# Swapping residues in a minibinder for a bacterial cyclophilin-like fold protein

Target sequence: MKRAIFIAIILAFSNLYGSNDMKIYVKANNNTVVFKLNNSTASKELYSQLPLKIKVENYSTNEKIFYPPNKLSTSNTPLANAKNGTLAYYAPWGNVVMFYKDFGTGSGLFELGSVESGKEDIPNLFGTIEITKD

Starting binder: MIKEEEKKLTLEEVKEFIKEEFKKRGIKISIVVDEKTLLVKVYKGNKSIEFQLKDEDKKITLKQAKALVEYLYEELQ

Predicted complex (target, then binder):
């Protein structure tokens, strides 16, 4: 009896937690950008490192980047086809990318998710950002 | 007093760096700069890996070029 109830409870809890509730909140200078993460290995590993207080950098004319303290595993992680608002991981250097212009595909570029709100504020992130689960 | 690792490289300098690093390791590569793209193919037996680096959107440092070599080496294993 207890084991049958336990199995039913486990299945119910799996359904209750859902697969699409990982969001990250990127905050700087009165700006908040919210990204919805996919369920990839790399996304789960980024999420597990939050909260972060970390330097954001400009890269090229289309990217804001940061380096999570621990590199992300890209197993079971989809390759990116990056657009304005895509959150990606560039495995060769170990940085997360917040795209604010369309980019496309690239070797070693993996998708973590996409912007849910504050897309227009991505290029205005500078200095030290705070990245939280809420 | 600029750190060597922070020095920005041209695409040709990146090509020559990668070429030399894989030569030291006895690993066969094919590498070419075509317009503003660096194309690398790295070989191990019947296996190969292709990698594309676009210059116009990404300027890289010597530190980053070293990291790319290690990434390709690990992917080939």

All structures and binding changes here are computed predictions, not laboratory measurements.

## Round 1: Q64R and L76I

Both swaps lie in the binder's second helix. Q64 packs against target W93 and hydrogen-bonds to it through backbone, while L76 has no steady target contact.

Predicted binding rises sharply, and the pair becomes the baseline. R64 keeps the hold on W93, packs against target Y59 and hydrogen-bonds to target Y67, while I76 stays clear. Arginine's long chain and polar tip plausibly suit this aromatic patch, though neither swap is tested alone.

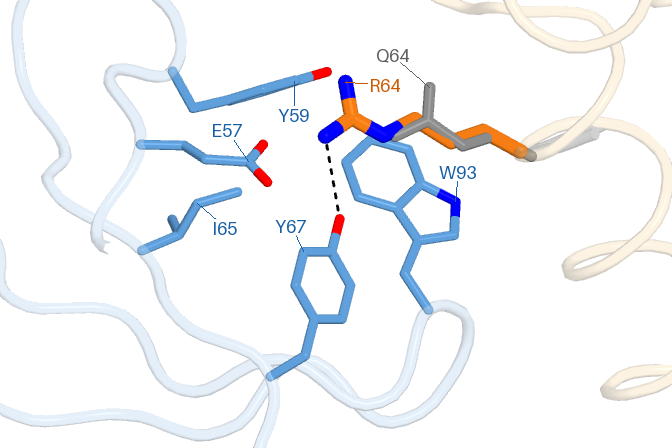
Q64R near target Y59, Y67 and W93, with the old side chain gray, the new one orange and target residues blue. Throughout, dashed lines are the polar contacts of just the one model drawn; the text goes by what most predictions agree on, which may be fewer bonds.

## Round 2: V40I and F51S

Binder V40, in strand 3, has no steady target contact. F51, in strand 4, packs against target Y90, P92 and S107.

The model sees a clear gain for binding, and both swaps are kept. I40 remains off the interface, but the pose shifts. Binder S51 and E50 now hydrogen-bond to the backbone of target S107, and binder Q52 reaches target F103 and T105. Removing the bulky ring may let the strand settle along this loop.

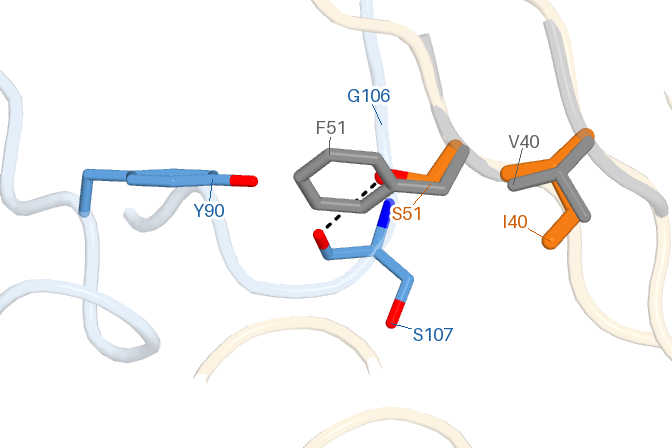
F51S and V40I with target Y90, G106 and S107, the old binder overlaid on the new pose.

## Round 3: S51A and E56L

Binder S51 hydrogen-bonds to the backbone of target S107. E56, in a binder loop, packs against and hydrogen-bonds to target T61.

One would expect this variant to bind far more weakly than the baseline, which stays. No reliable pose emerges. Neither new side chain can hydrogen-bond, so either swap could be responsible.

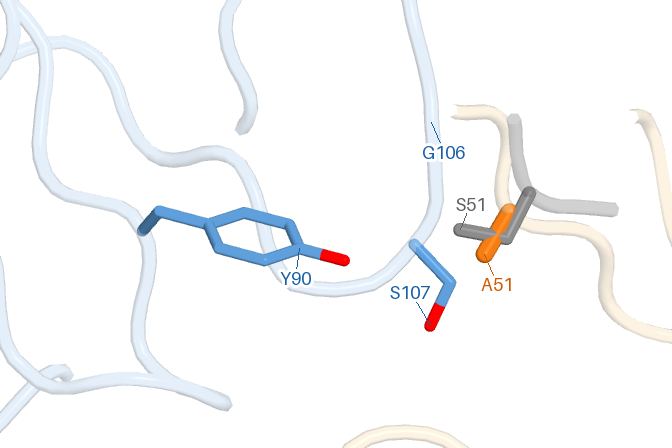
S51A overlaid on the baseline pose, near target Y90, G106 and S107.

## Round 4: K54A and K59T

Binder K54, in strand 4, makes a backbone hydrogen bond with target Y59. K59, in strand 5, packs against Y59 and bonds to the backbone of target N58.

The computed verdict on binding is much worse, and the pair is dropped. The model cannot place the binder with confidence. Both replacements are shorter and uncharged, perhaps leaving this target strand poorly covered.

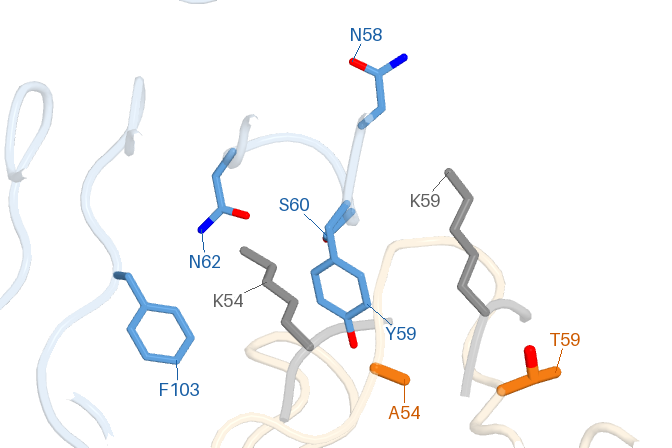
K54A and K59T overlaid on the baseline pose, near target N58, Y59 and S60.

## Round 5: R64H and L72A

In the binder's second helix, R64 engages target Y67 and W93, while L72 only grazes target S107.

The swaps greatly weaken predicted binding and are discarded. The complex has no dependable pose. Histidine probably lacks the reach for Y67, and alanine may loosen the binder's own packing.

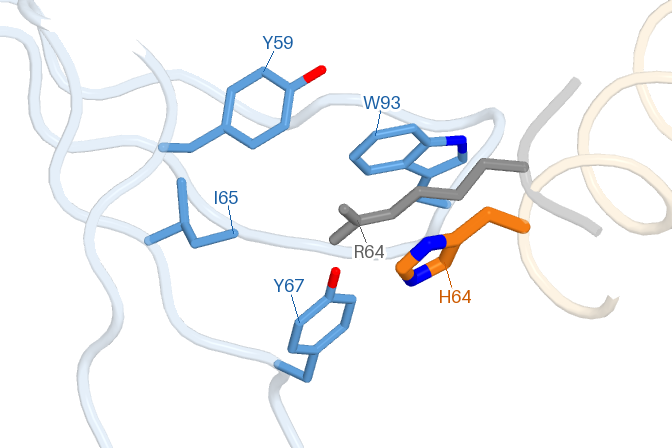
R64H beside target Y59, Y67 and W93.

## Round 6: E50Y and Y71H

Binder E50, in strand 4, shares a backbone-to-backbone hydrogen bond with target S107. Y71, in the second helix, rests on target A91, P92 and G108.

Modelled binding drops steeply, so the baseline stands. The binder's placement becomes uncertain. Tyrosine's broad ring seems suited to these small loop residues, and the smaller, more polar histidine may cover them poorly.

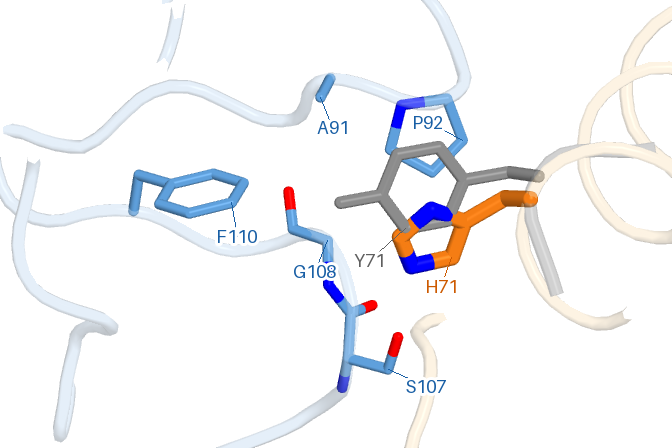
Y71H overlaid on the baseline pose, near target A91, P92 and G108.

## Round 7: E50K and Y71H

Histidine again replaces the binder tyrosine on the target's P92 loop. This time E50, the backbone partner of target S107, has its charge reversed.

In the model this is a heavy loss for binding, with no trustworthy pose, and it is set aside. Suspicion falls on the shared Y71H, although both rounds also remove the negative charge at 50.

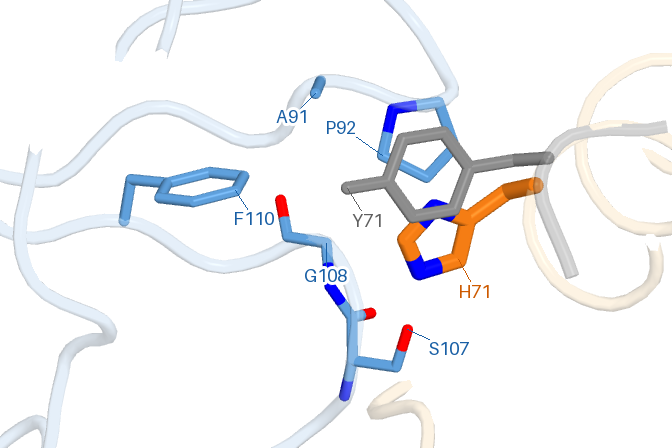
Y71H overlaid on the baseline pose, with target P92, S107 and F110.

## Round 8: Y71L and E75G

Binder Y71 covers target A91, P92 and G108. One helical turn along, E75 hydrogen-bonds to target S107.

This variant is expected to bind far less tightly and is not kept. It finds no convincing pose. Leucine lacks a flat aromatic face, while glycine removes the hydrogen-bonding side chain and may destabilize the helix.

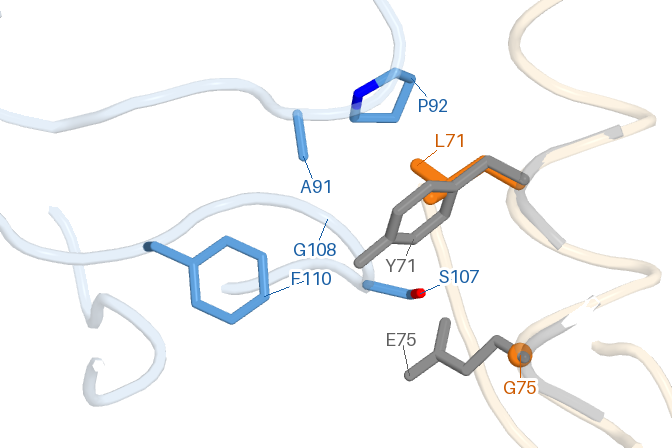
Y71L and E75G overlaid on the baseline pose, near target P92, S107 and G108.

## Round 9: L53K and E56M

Binder L53, in strand 4, packs against target Y90 and W93. Loop residue E56 packs against and bonds to target T61.

Predicted binding is clearly worse, leaving the baseline in place. K53 retains both aromatic contacts and adds target Y59, but M56 merely brushes Y59. Binder E50 and S51 lose their bonds to target S107, although new bonds form elsewhere. Placing a charge among aromatic rings may be costly, as may losing T61.

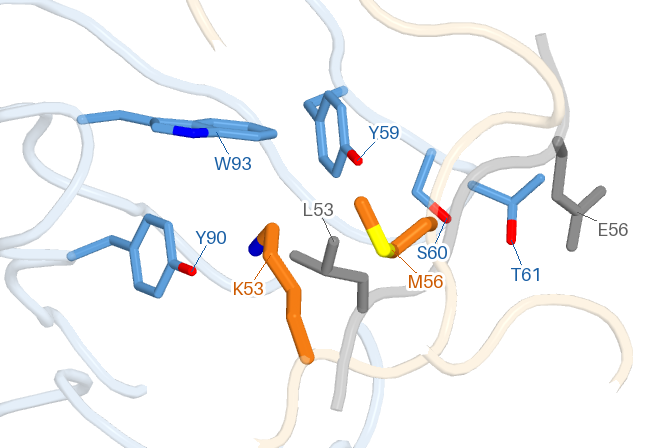
L53K and E56M with target Y59, T61, Y90 and W93.

## Round 10: R64M and E75N

These binder helix residues both form hydrogen bonds, R64 with target Y67 and W93, and E75 with target S107.

The pair weakens computed binding severely and is dropped. M64 preserves the packing and backbone bond with W93 but loses Y67, and N75 has no steady contact. Methionine lacks arginine's polar tip, and asparagine is probably too short to reach S107.

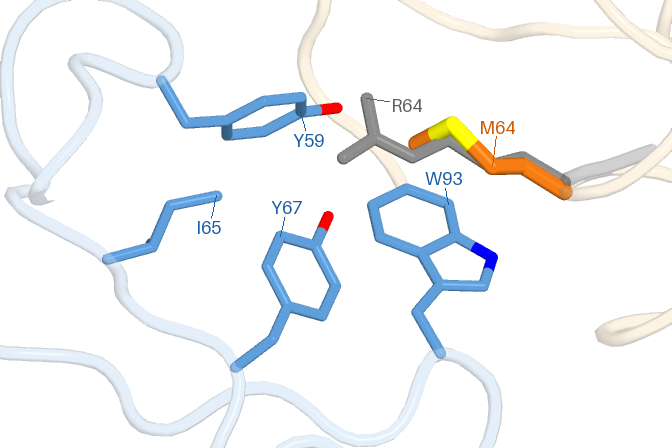
R64M near target I65, Y67 and W93.

## Round 11: S51L and Y71S

Binder S51 bonds to the backbone of target S107, and binder Y71 lies against target A91, P92 and G108.

Predicted binding falls a long way, and the baseline is unchanged. No pose is well supported. Leucine may crowd the S107 loop, while serine would leave much of the tyrosine's site uncovered.

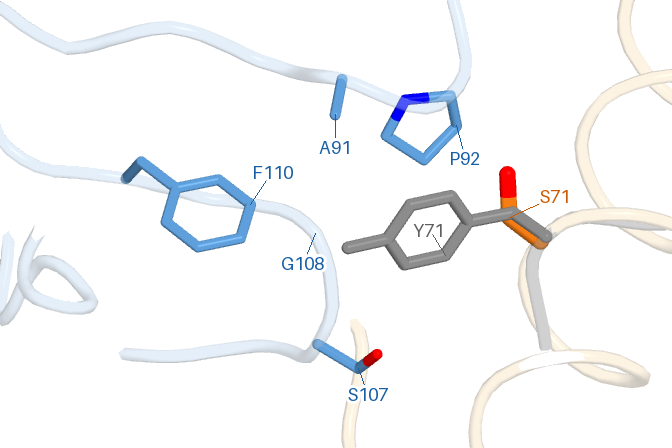
Y71S overlaid on the baseline pose, near target A91, P92 and G108.

## Round 12: K19E and D55T

K19, in the binder's first helix, has no steady target contact. Binder loop residue D55 lightly touches target Y59 and S60.

By the model's reckoning this is a clear gain for binding, and it becomes the baseline. E19 stays clear and T55 only skims Y59, so their own contacts do not explain the gain. Nearby, binder Q52 adds a bond to the backbone of target F103 and binder K54 packs against target N62, while binder S51 loses its S107 bond.

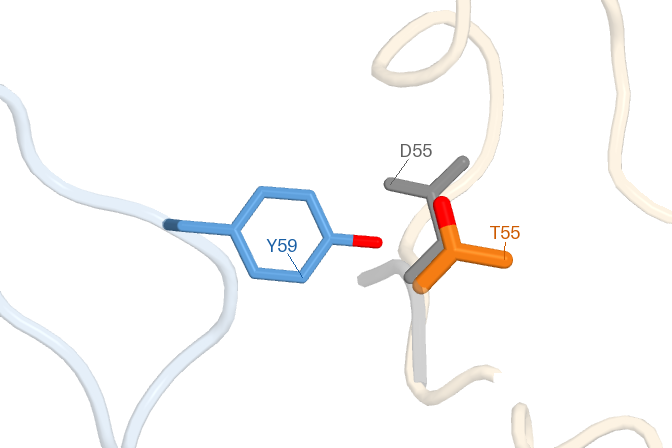
D55T beside target Y59.

## Round 13: K54R and R64I

Binder K54 packs against target S60 and N62 and makes a backbone bond with Y59. Binder R64 holds target Y67 and W93.

One would predict much weaker binding, and neither swap is retained. The model settles on no clear pose. Isoleucine cannot hydrogen-bond to Y67, and arginine at 54, although still positive, may fit less well than lysine.

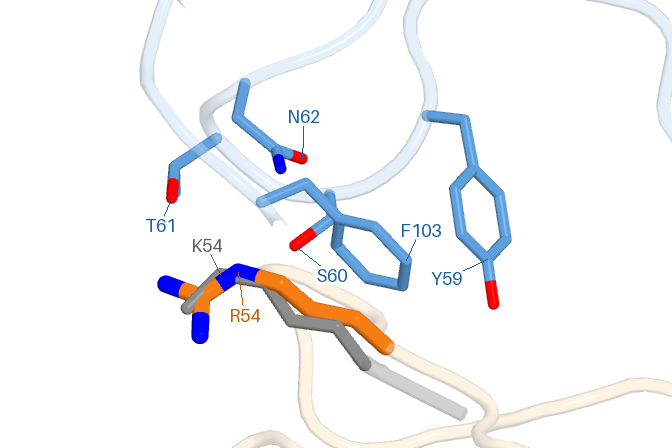
K54R overlaid on the baseline pose, near target Y59, S60 and N62.

## Round 14: E50D and L72I

Binder E50 pairs its backbone with target S107, which binder L72 just brushes from the second helix.

Predicted binding holds about steady, so the baseline stays. D50 and I72 reproduce the old contacts. A backbone bond needs no particular side-chain length, which probably helps explain the tolerance at 50.

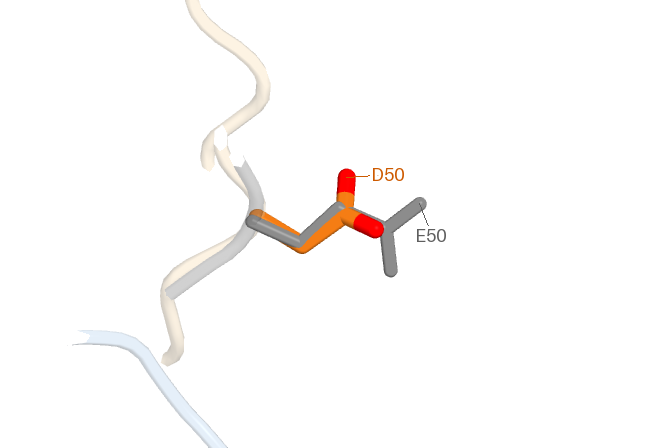
E50D, with no target residue close enough to be drawn.

## Round 15: K36D and A67P

Binder loop residue K36 has no steady target contact. A67, in the second helix, sits at the edge of target P92 and W93.

The swaps clearly strengthen modelled binding and are carried forward. P67 packs against W93, and D36 grazes target S60. Binder S51 regains its S107 bond, and binder T55 makes a backbone bond with target S60. Proline often disrupts helices, but here its ring may fit well against the tryptophan. The credit cannot be divided between the swaps.

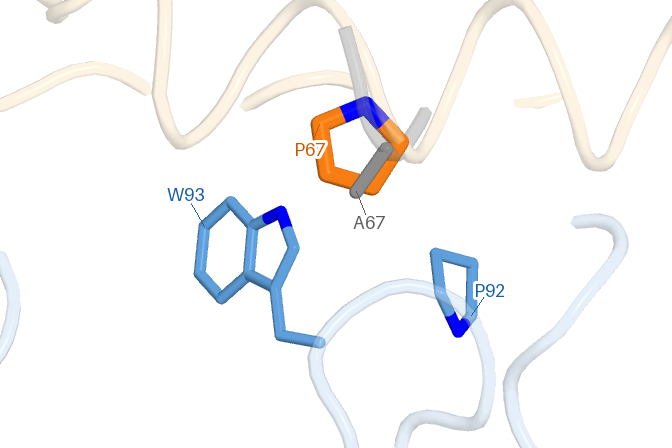
A67P beside target P92 and W93.

## Round 16: L53V and E75N

Binder L53 now has only marginal contact with target W93, and binder E75 still hydrogen-bonds to target S107.

Computed binding drops clearly, and the pair is discarded. V53 packs against W93, but N75 again makes no steady contact. Binder S51 loses its S107 bond, and binder L68 leaves target P92. E75N, shared with round 10, is a likely contributor.

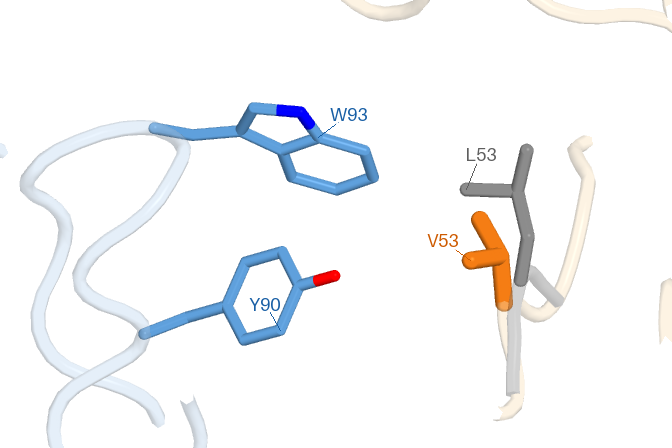
L53V near target Y90 and W93.

## What the predictions favor

The best design comes from round 15 and is predicted to bind far better than the start, with a confidently modelled interface. It carries K19E, K36D, V40I, F51S, D55T, Q64R, A67P and L76I.

Final binder: MIKEEEKKLTLEEVKEFIEEEFKKRGIKISIVVDEDTLLIKVYKGNKSIESQLKTEDKKITLKRAKPLVEYLYEEIQ

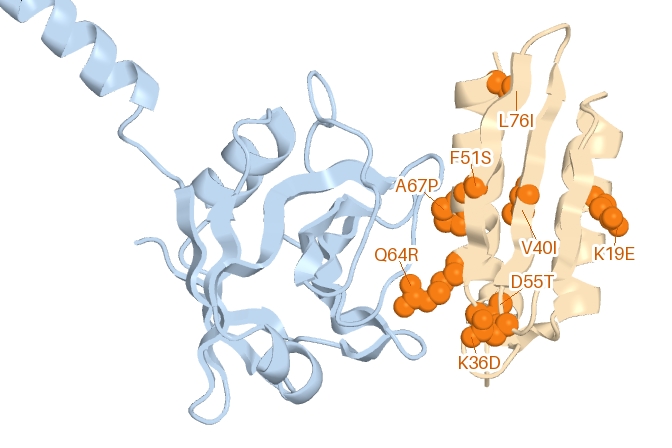
The final complex, with the target pale blue, the binder pale orange and side chains that differ from the start as orange spheres.

Because all swaps come in pairs, preferences at single positions are inferences. On the binder's second helix, the predictions favor arginine at 64, long enough to pack against target Y59 and W93 and polar enough to bond to Y67. They favor P67 and L68 as nonpolar partners for target W93 and P92, a broad aromatic ring at 71 over target A91, P92 and G108, and glutamate at 75 to reach target S107.

Along binder strand 4, position 50 bonds through its backbone and accepts either acidic residue. A small polar serine at 51 and glutamine at 52 suit the exposed backbone of the target's F103 to S107 loop. Leucine is favored at 53, while binder K54, T55 and E56 engage the target around Y59 and S60.

The changes to avoid, according to the predictions, are replacing binder R64 or K54, shrinking Y71, shortening E75, and putting nonpolar side chains at 51 or 56.